A tyrosine on one of the target's helices lies at the heart of this site, with both CDR1 and CDR3 of the starting nanobody resting against it. The target is a molybdate transport system regulatory protein from Paucidesulfovibrio, possibly a single domain of it. Everything said here about structures, contacts and binding comes from computational prediction, not measurement.

Target sequence: MNEERTRLKMRMWLELKDEGALFGPGTMYMLQLIDELGSLNKAAAELGMSYRRAWGRLQEAETRIGRELVEHVRGRKGYRLTPFGREALEAWRRWQNEVEEFARQRARELFPEGLRPQT

Starting nanobody: QVQLVESGGGLVQAGGSLRLSCAASGADVNFVRMTWFRQAPGKEREFVAAVNVRTGRLTYLPSVKGRFTISRDNAKNTVYLQMSSLKPEDTAVYYCGGPEYDGEDDGYFRLYWGQGTQVTVSS

Residues are numbered sequentially along each chain, not by an antibody scheme. The tyrosine is target Tyr29, and the surrounding site includes an acidic patch (Glu36, Glu46) and a basic stretch (Arg7, Lys9, Arg11). Each step edits the baseline, meaning the best binder so far, and is compared with it.

## Step 1: Tyr101 and Arg110

Y101I/R110L alters CDR3, where Tyr101 lies against target Pro25, Gly26 and Tyr29, and Arg110 forms a salt bridge with target Glu100. The variant is predicted to bind far worse and is dropped. No reliable complex emerges. Losing the broad ring, the charge pair or both could be responsible.

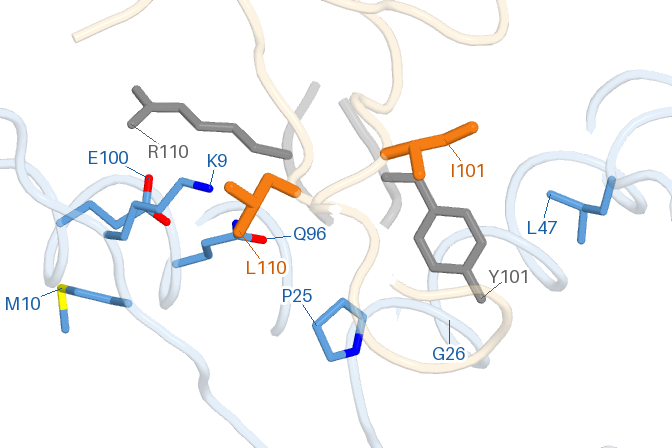
Y101I/R110L near target Pro25, Gly26 and Glu100, with old side chains in gray, new ones in orange and target residues in blue. Throughout, dashed lines are the polar contacts of just the one model drawn; a bond that most other predictions lack is treated as absent in the text.

## Step 2: Val29, Tyr108, Phe109 and Tyr112

V29Y/Y108I/F109V/Y112E replaces a CDR1 valine that grazes target Arg7, along with three CDR3 aromatics. Tyr108 covers target Lys9 and Met10, Phe109 meets target Pro25, Met28, Tyr29 and Gln32, and Tyr112 hydrogen-bonds to target Arg7. Predicted affinity decreases sharply, so the baseline stays. The binder cannot be placed with confidence. Removing so much aromatic surface may be too costly, but no one edit can be blamed.

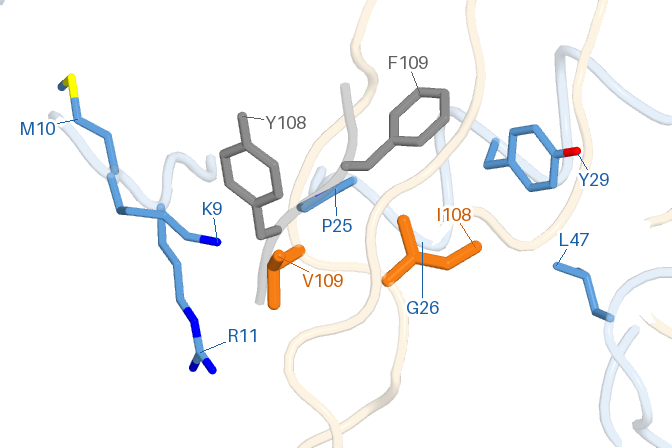
Y108I/F109V beside target Lys9, Met10, Pro25 and Tyr29.

## Step 3: Pro99

P99A changes a CDR3 proline that rests on target Tyr29. The edit is predicted to boost binding and enters the baseline. Ala99 touches the same tyrosine, so the contacts do not explain the gain. Perhaps a less constrained backbone lets the loop settle more comfortably.

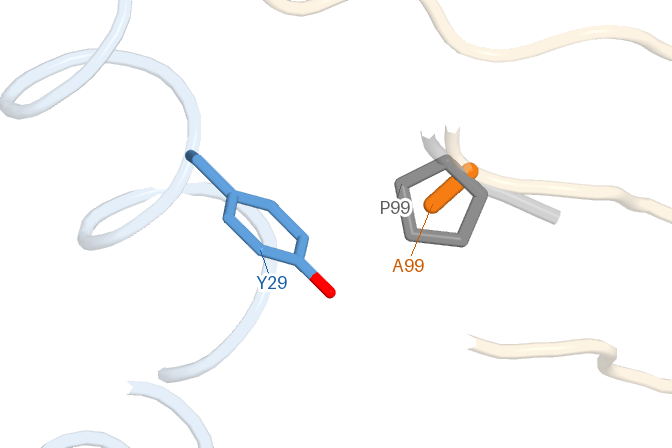
P99A next to target Tyr29.

## Step 4: Asp106

D106F replaces a CDR3 aspartate that only brushes target Arg11, Trp13 and Pro25. Predicted affinity is essentially unchanged, and the edit is not kept. Phe106 reaches target Trp13, Ala21 and Gly24, while binder Arg110 stops nestling against target Glu100. The gain and loss may cancel.

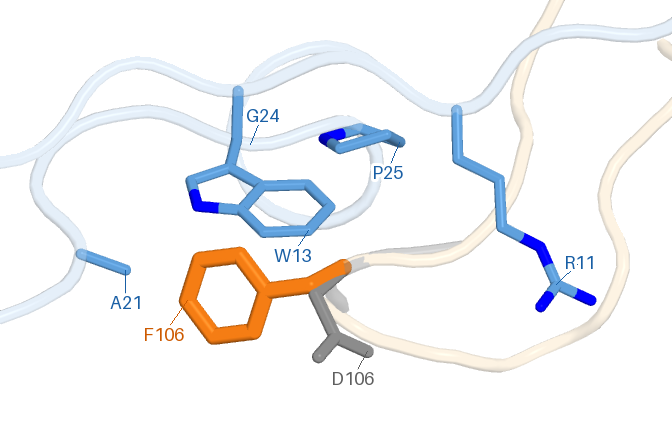
D106F among target Arg11, Trp13, Ala21, Gly24 and Pro25.

## Step 5: Glu104 and Phe109

In E104Q/F109A, CDR3 gives up a glutamate that skims target Pro25 and Gly26, and the ring lying across target Pro25, Met28, Tyr29 and Gln32. This design is predicted to bind better and becomes the baseline.

Gln104 has no lasting partner, while Ala109 retains contact with target Pro25 and a backbone hydrogen bond to target Gln96. Binder Leu111 now meets target Tyr29 and binder Tyr108 hydrogen-bonds to target Arg7, although binder Glu100 loses its salt bridge to target Lys9. The smaller residue may let its neighbors fit more closely, but neither edit is tested alone.

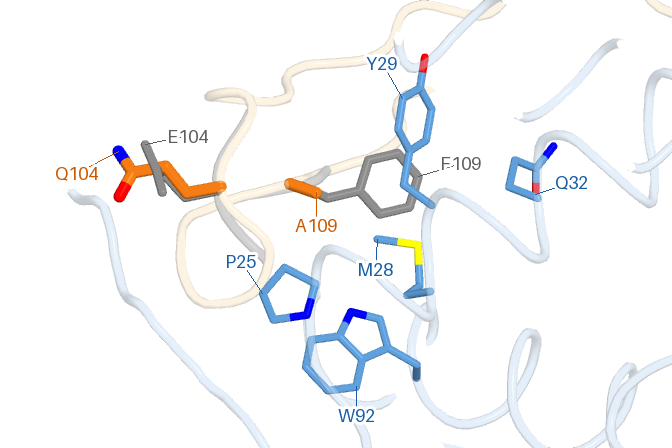
E104Q/F109A with target Pro25, Met28, Tyr29, Gln32 and Trp92.

## Step 6: Gly26, Glu100, Asp102 and Gly107

G26E/E100P/D102E/G107D involves one firm contact, the salt bridge from binder Glu100 to target Arg7. Binder Gly26 lightly touches target Gln118, and binder Asp102 and Gly107 graze target Arg11. The combination is expected to reduce affinity greatly and is discarded. It yields no trustworthy binding arrangement. Proline cannot form the salt bridge, and adding it while removing a glycine may distort CDR3.

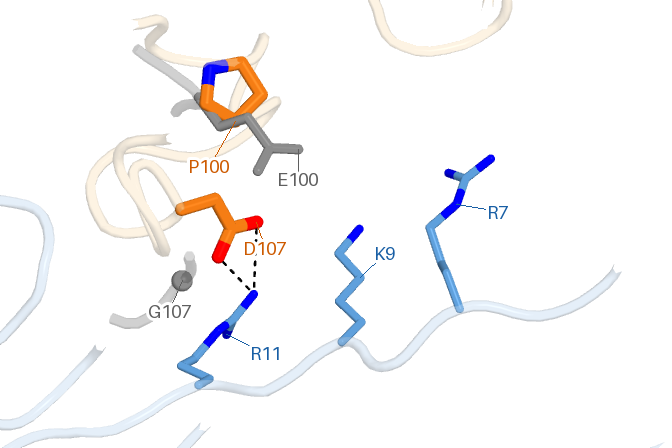
E100P/G107D near target Arg7, Lys9 and Arg11.

## Step 7: Leu58 and Tyr112

L58T/Y112W changes a CDR2 leucine with no persistent target contact and the CDR3 tyrosine that hydrogen-bonds to target Arg7. The variant is predicted to bind about as well, leaving the baseline in place. Thr58 also stays clear of the target, and Trp112 only brushes target Arg7, suggesting that the hydrogen bond is dispensable.

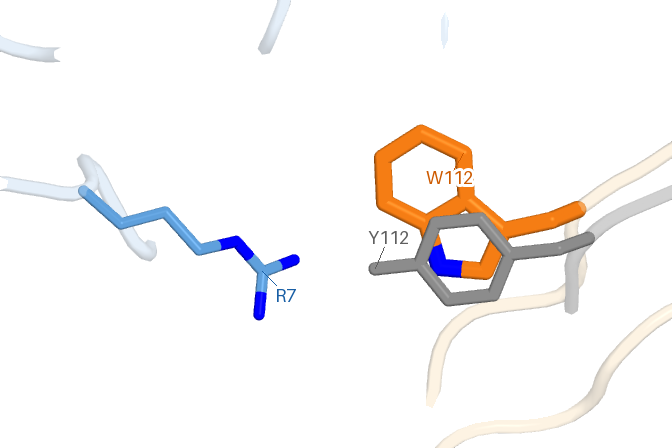
Y112W beside target Arg7.

## Step 8: Gly26, Tyr101, Gly107 and Arg110

G26L/Y101N/G107A/R110K changes two glycines at the fringe of the interface and two well-connected CDR3 residues. Tyr101 lies against target Gly26, Tyr29 and Leu47, while Arg110 touches target Gln96, hydrogen-bonds to target Asn97 and pairs with target Glu100. Predicted affinity decreases steeply, and the set is rejected.

No dependable complex is obtained. Asparagine lacks the ring's surface, and lysine keeps arginine's charge but offers less hydrogen bonding. As in step 1, positions 101 and 110 change together, so their roles remain entangled.

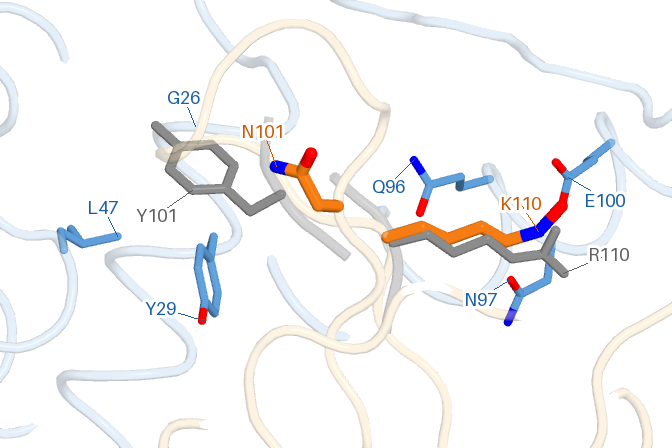
Y101N/R110K with target Tyr29, Leu47, Gln96, Asn97 and Glu100.

## Step 9: Tyr112

Y112W, now alone, replaces the tyrosine whose hydroxyl can bond with target Arg7. It is expected to leave affinity about the same and is not adopted. Trp112 again merely skims that arginine, while binder Gln1 gains a hydrogen bond to target Arg104 and binder Tyr108 settles against target Glu100. Either aromatic seems acceptable here.

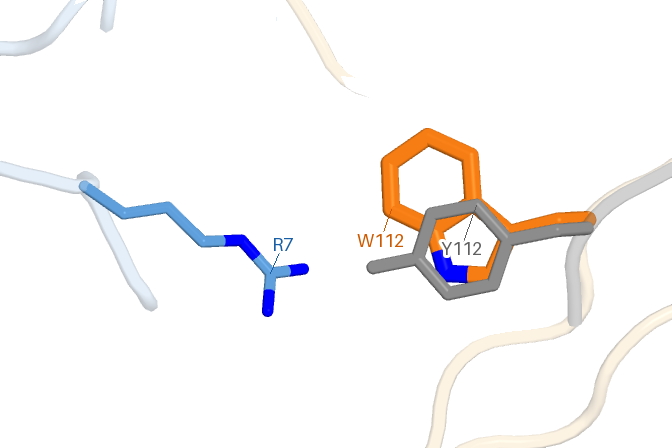
Y112W and target Arg7.

## Step 10: Asn30, Asp105, Tyr108 and Ala109

N30D/D105P/Y108G/A109W combines a CDR1 position lacking stable contacts with three in CDR3. Asp105 bonds to the backbone of target Gly26 and pairs with target Arg57. Tyr108 covers target Lys9 and Met10 and hydrogen-bonds to target Arg7 and Glu100, while Ala109 meets target Pro25 and Gln96. These edits are predicted to diminish binding severely, and none is kept.

Asp30, Pro105 and Gly108 hold no lasting target contacts. Trp109 spreads over target Pro25, Gly26, Tyr29 and Leu47, and binder Tyr101 loses its hold there. Plausibly the large ring displaces Tyr101 while glycine removes another anchor, and new salt bridges elsewhere in CDR3 cannot compensate.

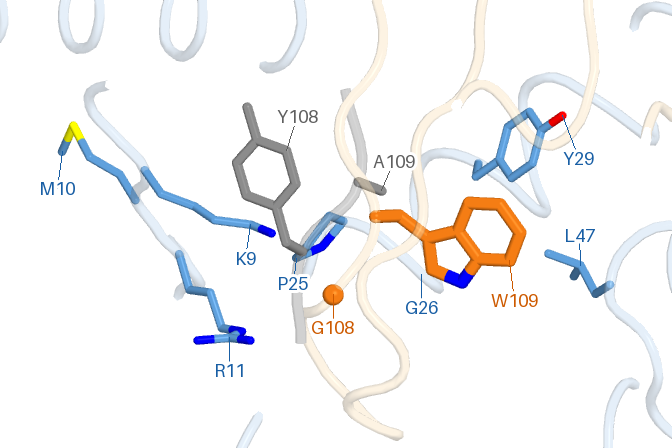
Y108G/A109W near target Lys9, Met10, Pro25, Tyr29 and Leu47.

## Step 11: Asp105

D105P isolates the CDR3 residue that links to target Gly26 through its backbone and to target Arg57 through its charge. Predicted affinity holds roughly steady, as does the baseline. Pro105 loses the salt bridge but keeps the backbone bond, presumably through its carbonyl. The charge appears optional, and this edit alone does not account for step 10.

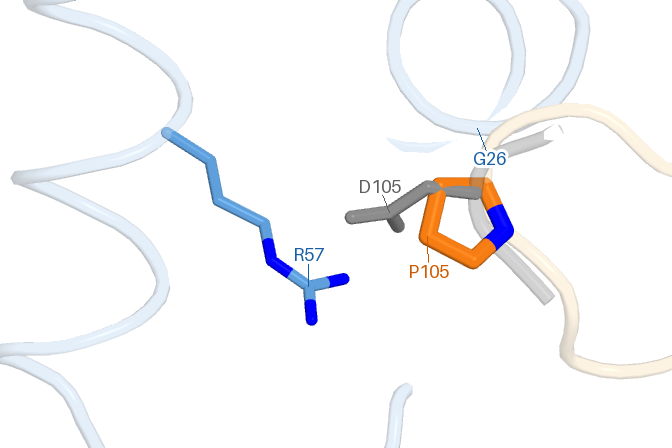
D105P with target Gly26 and Arg57.

## Step 12: Arg33

R33E reverses the charge of a CDR1 arginine that lies along target Leu33 and forms salt bridges with target Glu36 and Glu46. The result is predicted to bind much worse and is set aside. Glu33 sits near the like charge of target Glu36, and the binder shifts, with its Phe37, Tyr101 and Asp105 all losing contacts. Repulsion replacing attraction is the likely cause.

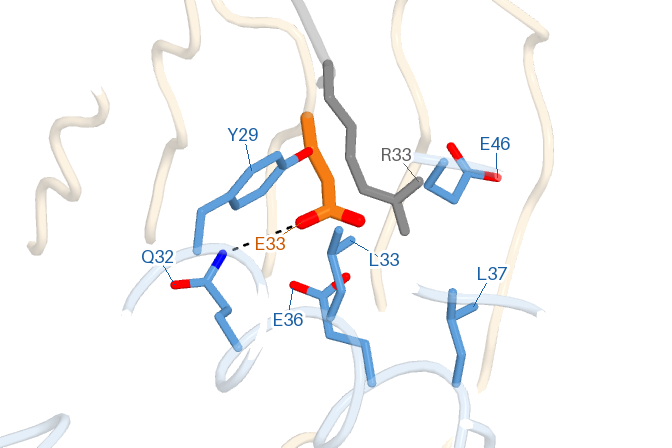
R33E facing target Leu33, Glu36 and Glu46.

## Step 13: Leu58 and Asp105

L58T/D105P edits the CDR2 leucine that lacks a steady partner and the CDR3 aspartate that engages target Gly26 and Arg57. Little change in affinity is predicted, so the baseline stands. Pro105 preserves the backbone bond, and Thr58 remains unengaged. Binder Arg57 loses its salt bridge to target Glu46, apparently at little cost.

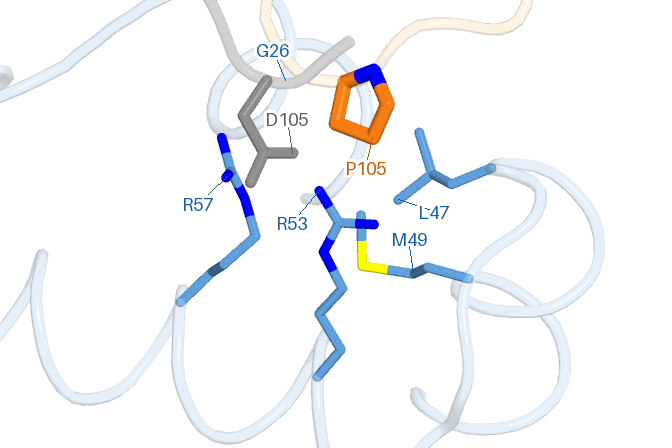
D105P near target Gly26, Met49 and Arg57.

## Step 14: Arg54, Gln104, Asp105 and Tyr112

R54K/Q104D/D105P/Y112W changes Arg54 in CDR2 and Gln104 in CDR3, neither in sustained contact with the target. It also replaces Asp105, bonded to target Gly26 and Arg57, and Tyr112, bonded to target Arg7. The combination is expected to enhance affinity and becomes the baseline.

Lys54 and Asp104 find no steady partners, and Trp112 grazes target Arg7. Pro105 keeps its backbone bond and now meets target Met49. Binder Tyr101 hydrogen-bonds to the backbone of target Leu47, and framework Glu44 pairs with target Arg86. D105P and Y112W are each neutral alone, so the gain may come from the other edits or from a joint adjustment of fit.

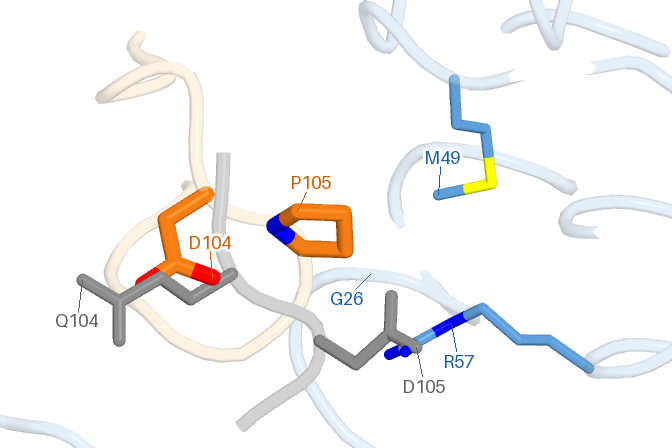
Q104D/D105P with target Gly26, Met49 and Arg57.

## Step 15: Arg33

R33L puts a hydrophobic side chain where the CDR1 arginine touches target Leu33 and bridges target Glu36 and Glu46. The edit is predicted to diminish binding drastically and is not retained. No convincing complex is found. Leucine brings no repelling charge, so together with step 12 this suggests that the arginine's attraction to the glutamates is itself needed.

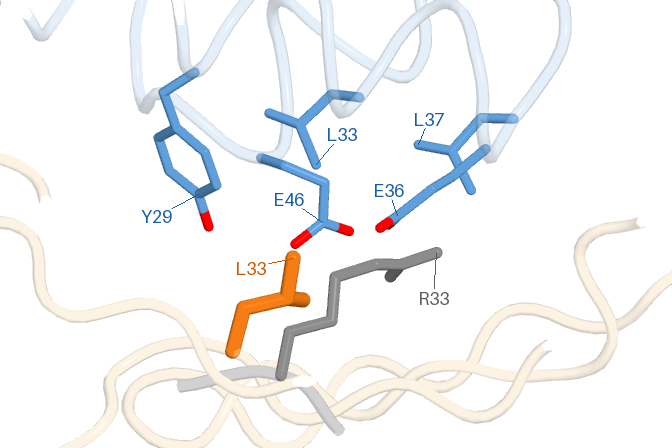
R33L near target Leu33, Glu36 and Glu46.

## Step 16: Asn52

N52Y enlarges a CDR2 asparagine that hydrogen-bonds to target Glu46. Predicted affinity decreases, and the baseline remains. Tyr52 contacts target Leu33, Leu37 and Glu46 and hydrogen-bonds to target Glu36, but binder Arg33 loses both target Leu33 and its salt bridge to target Glu46. The ring probably crowds out a more valuable neighbor.

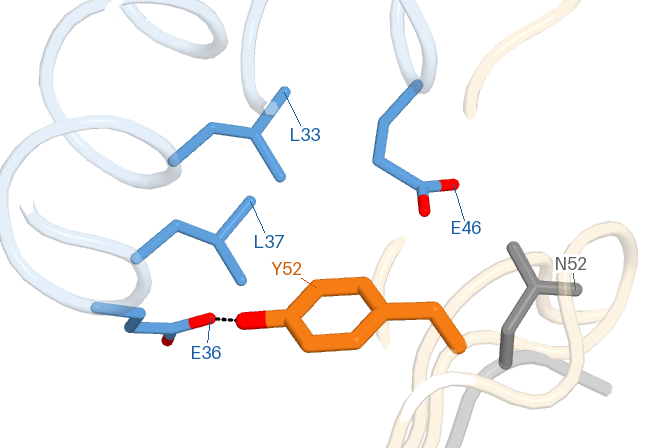
N52Y among target Leu33, Glu36, Leu37 and Glu46.

## Step 17: Pro105 and Trp112

P105S/W112E replaces the CDR3 proline that engages target Gly26 and Met49 and the tryptophan that skims target Arg7. This variant is predicted to bind far worse and is rejected.

Ser105 lacks the backbone bond and only brushes target Arg57, while Glu112 finds no stable partner. Binder Tyr101 and Asp106 lose their bonds to target Leu47 and Arg57, respectively. Since aspartate also works at 105, lost rigidity is an incomplete explanation. An aromatic at 112 may help support the loop, though the edits are not separated.

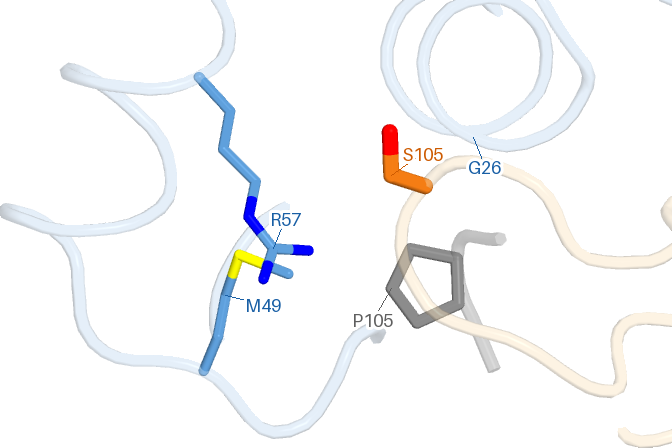
P105S beside target Gly26, Met49 and Arg57.

## What the predictions favor

The best design is the baseline from step 14. It carries R54K/P99A/E104D/D105P/F109A/Y112W relative to the start and is predicted to bind far better, with a confidently modelled interface.

Final nanobody: QVQLVESGGGLVQAGGSLRLSCAASGADVNFVRMTWFRQAPGKEREFVAAVNVKTGRLTYLPSVKGRFTISRDNAKNTVYLQMSSLKPEDTAVYYCGGAEYDGDPDGYARLWWGQGTQVTVSS

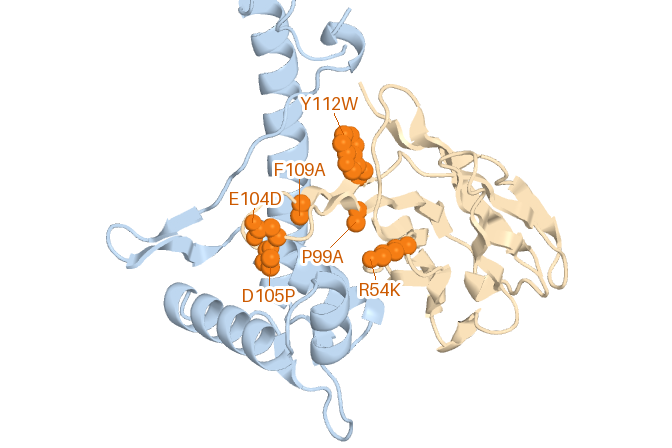
The whole final complex, with the target in pale blue, the binder in pale orange and side chains that differ from the start as orange spheres.

The predictions most clearly favor arginine at binder position 33, facing target Glu36 and Glu46, with a compact polar neighbor such as Asn52 leaving it room. Around target Tyr29 they favor alanine at binder position 99, alongside Tyr101 and Leu111. On evidence from combined edits only, they also support a small residue at 109, the ring of Tyr108 over target Lys9 and Met10, and the charge pairs from binder Glu100 to target Arg7 and binder Arg110 to target Glu100.

Position 105 accepts aspartate or proline, both of which can keep the backbone bond to target Gly26, and 112 accepts tyrosine or tryptophan. The predictions argue against acidic or hydrophobic replacements for Arg33, stripping CDR3 of its tyrosines, and adding large rings that gain contacts by displacing established ones.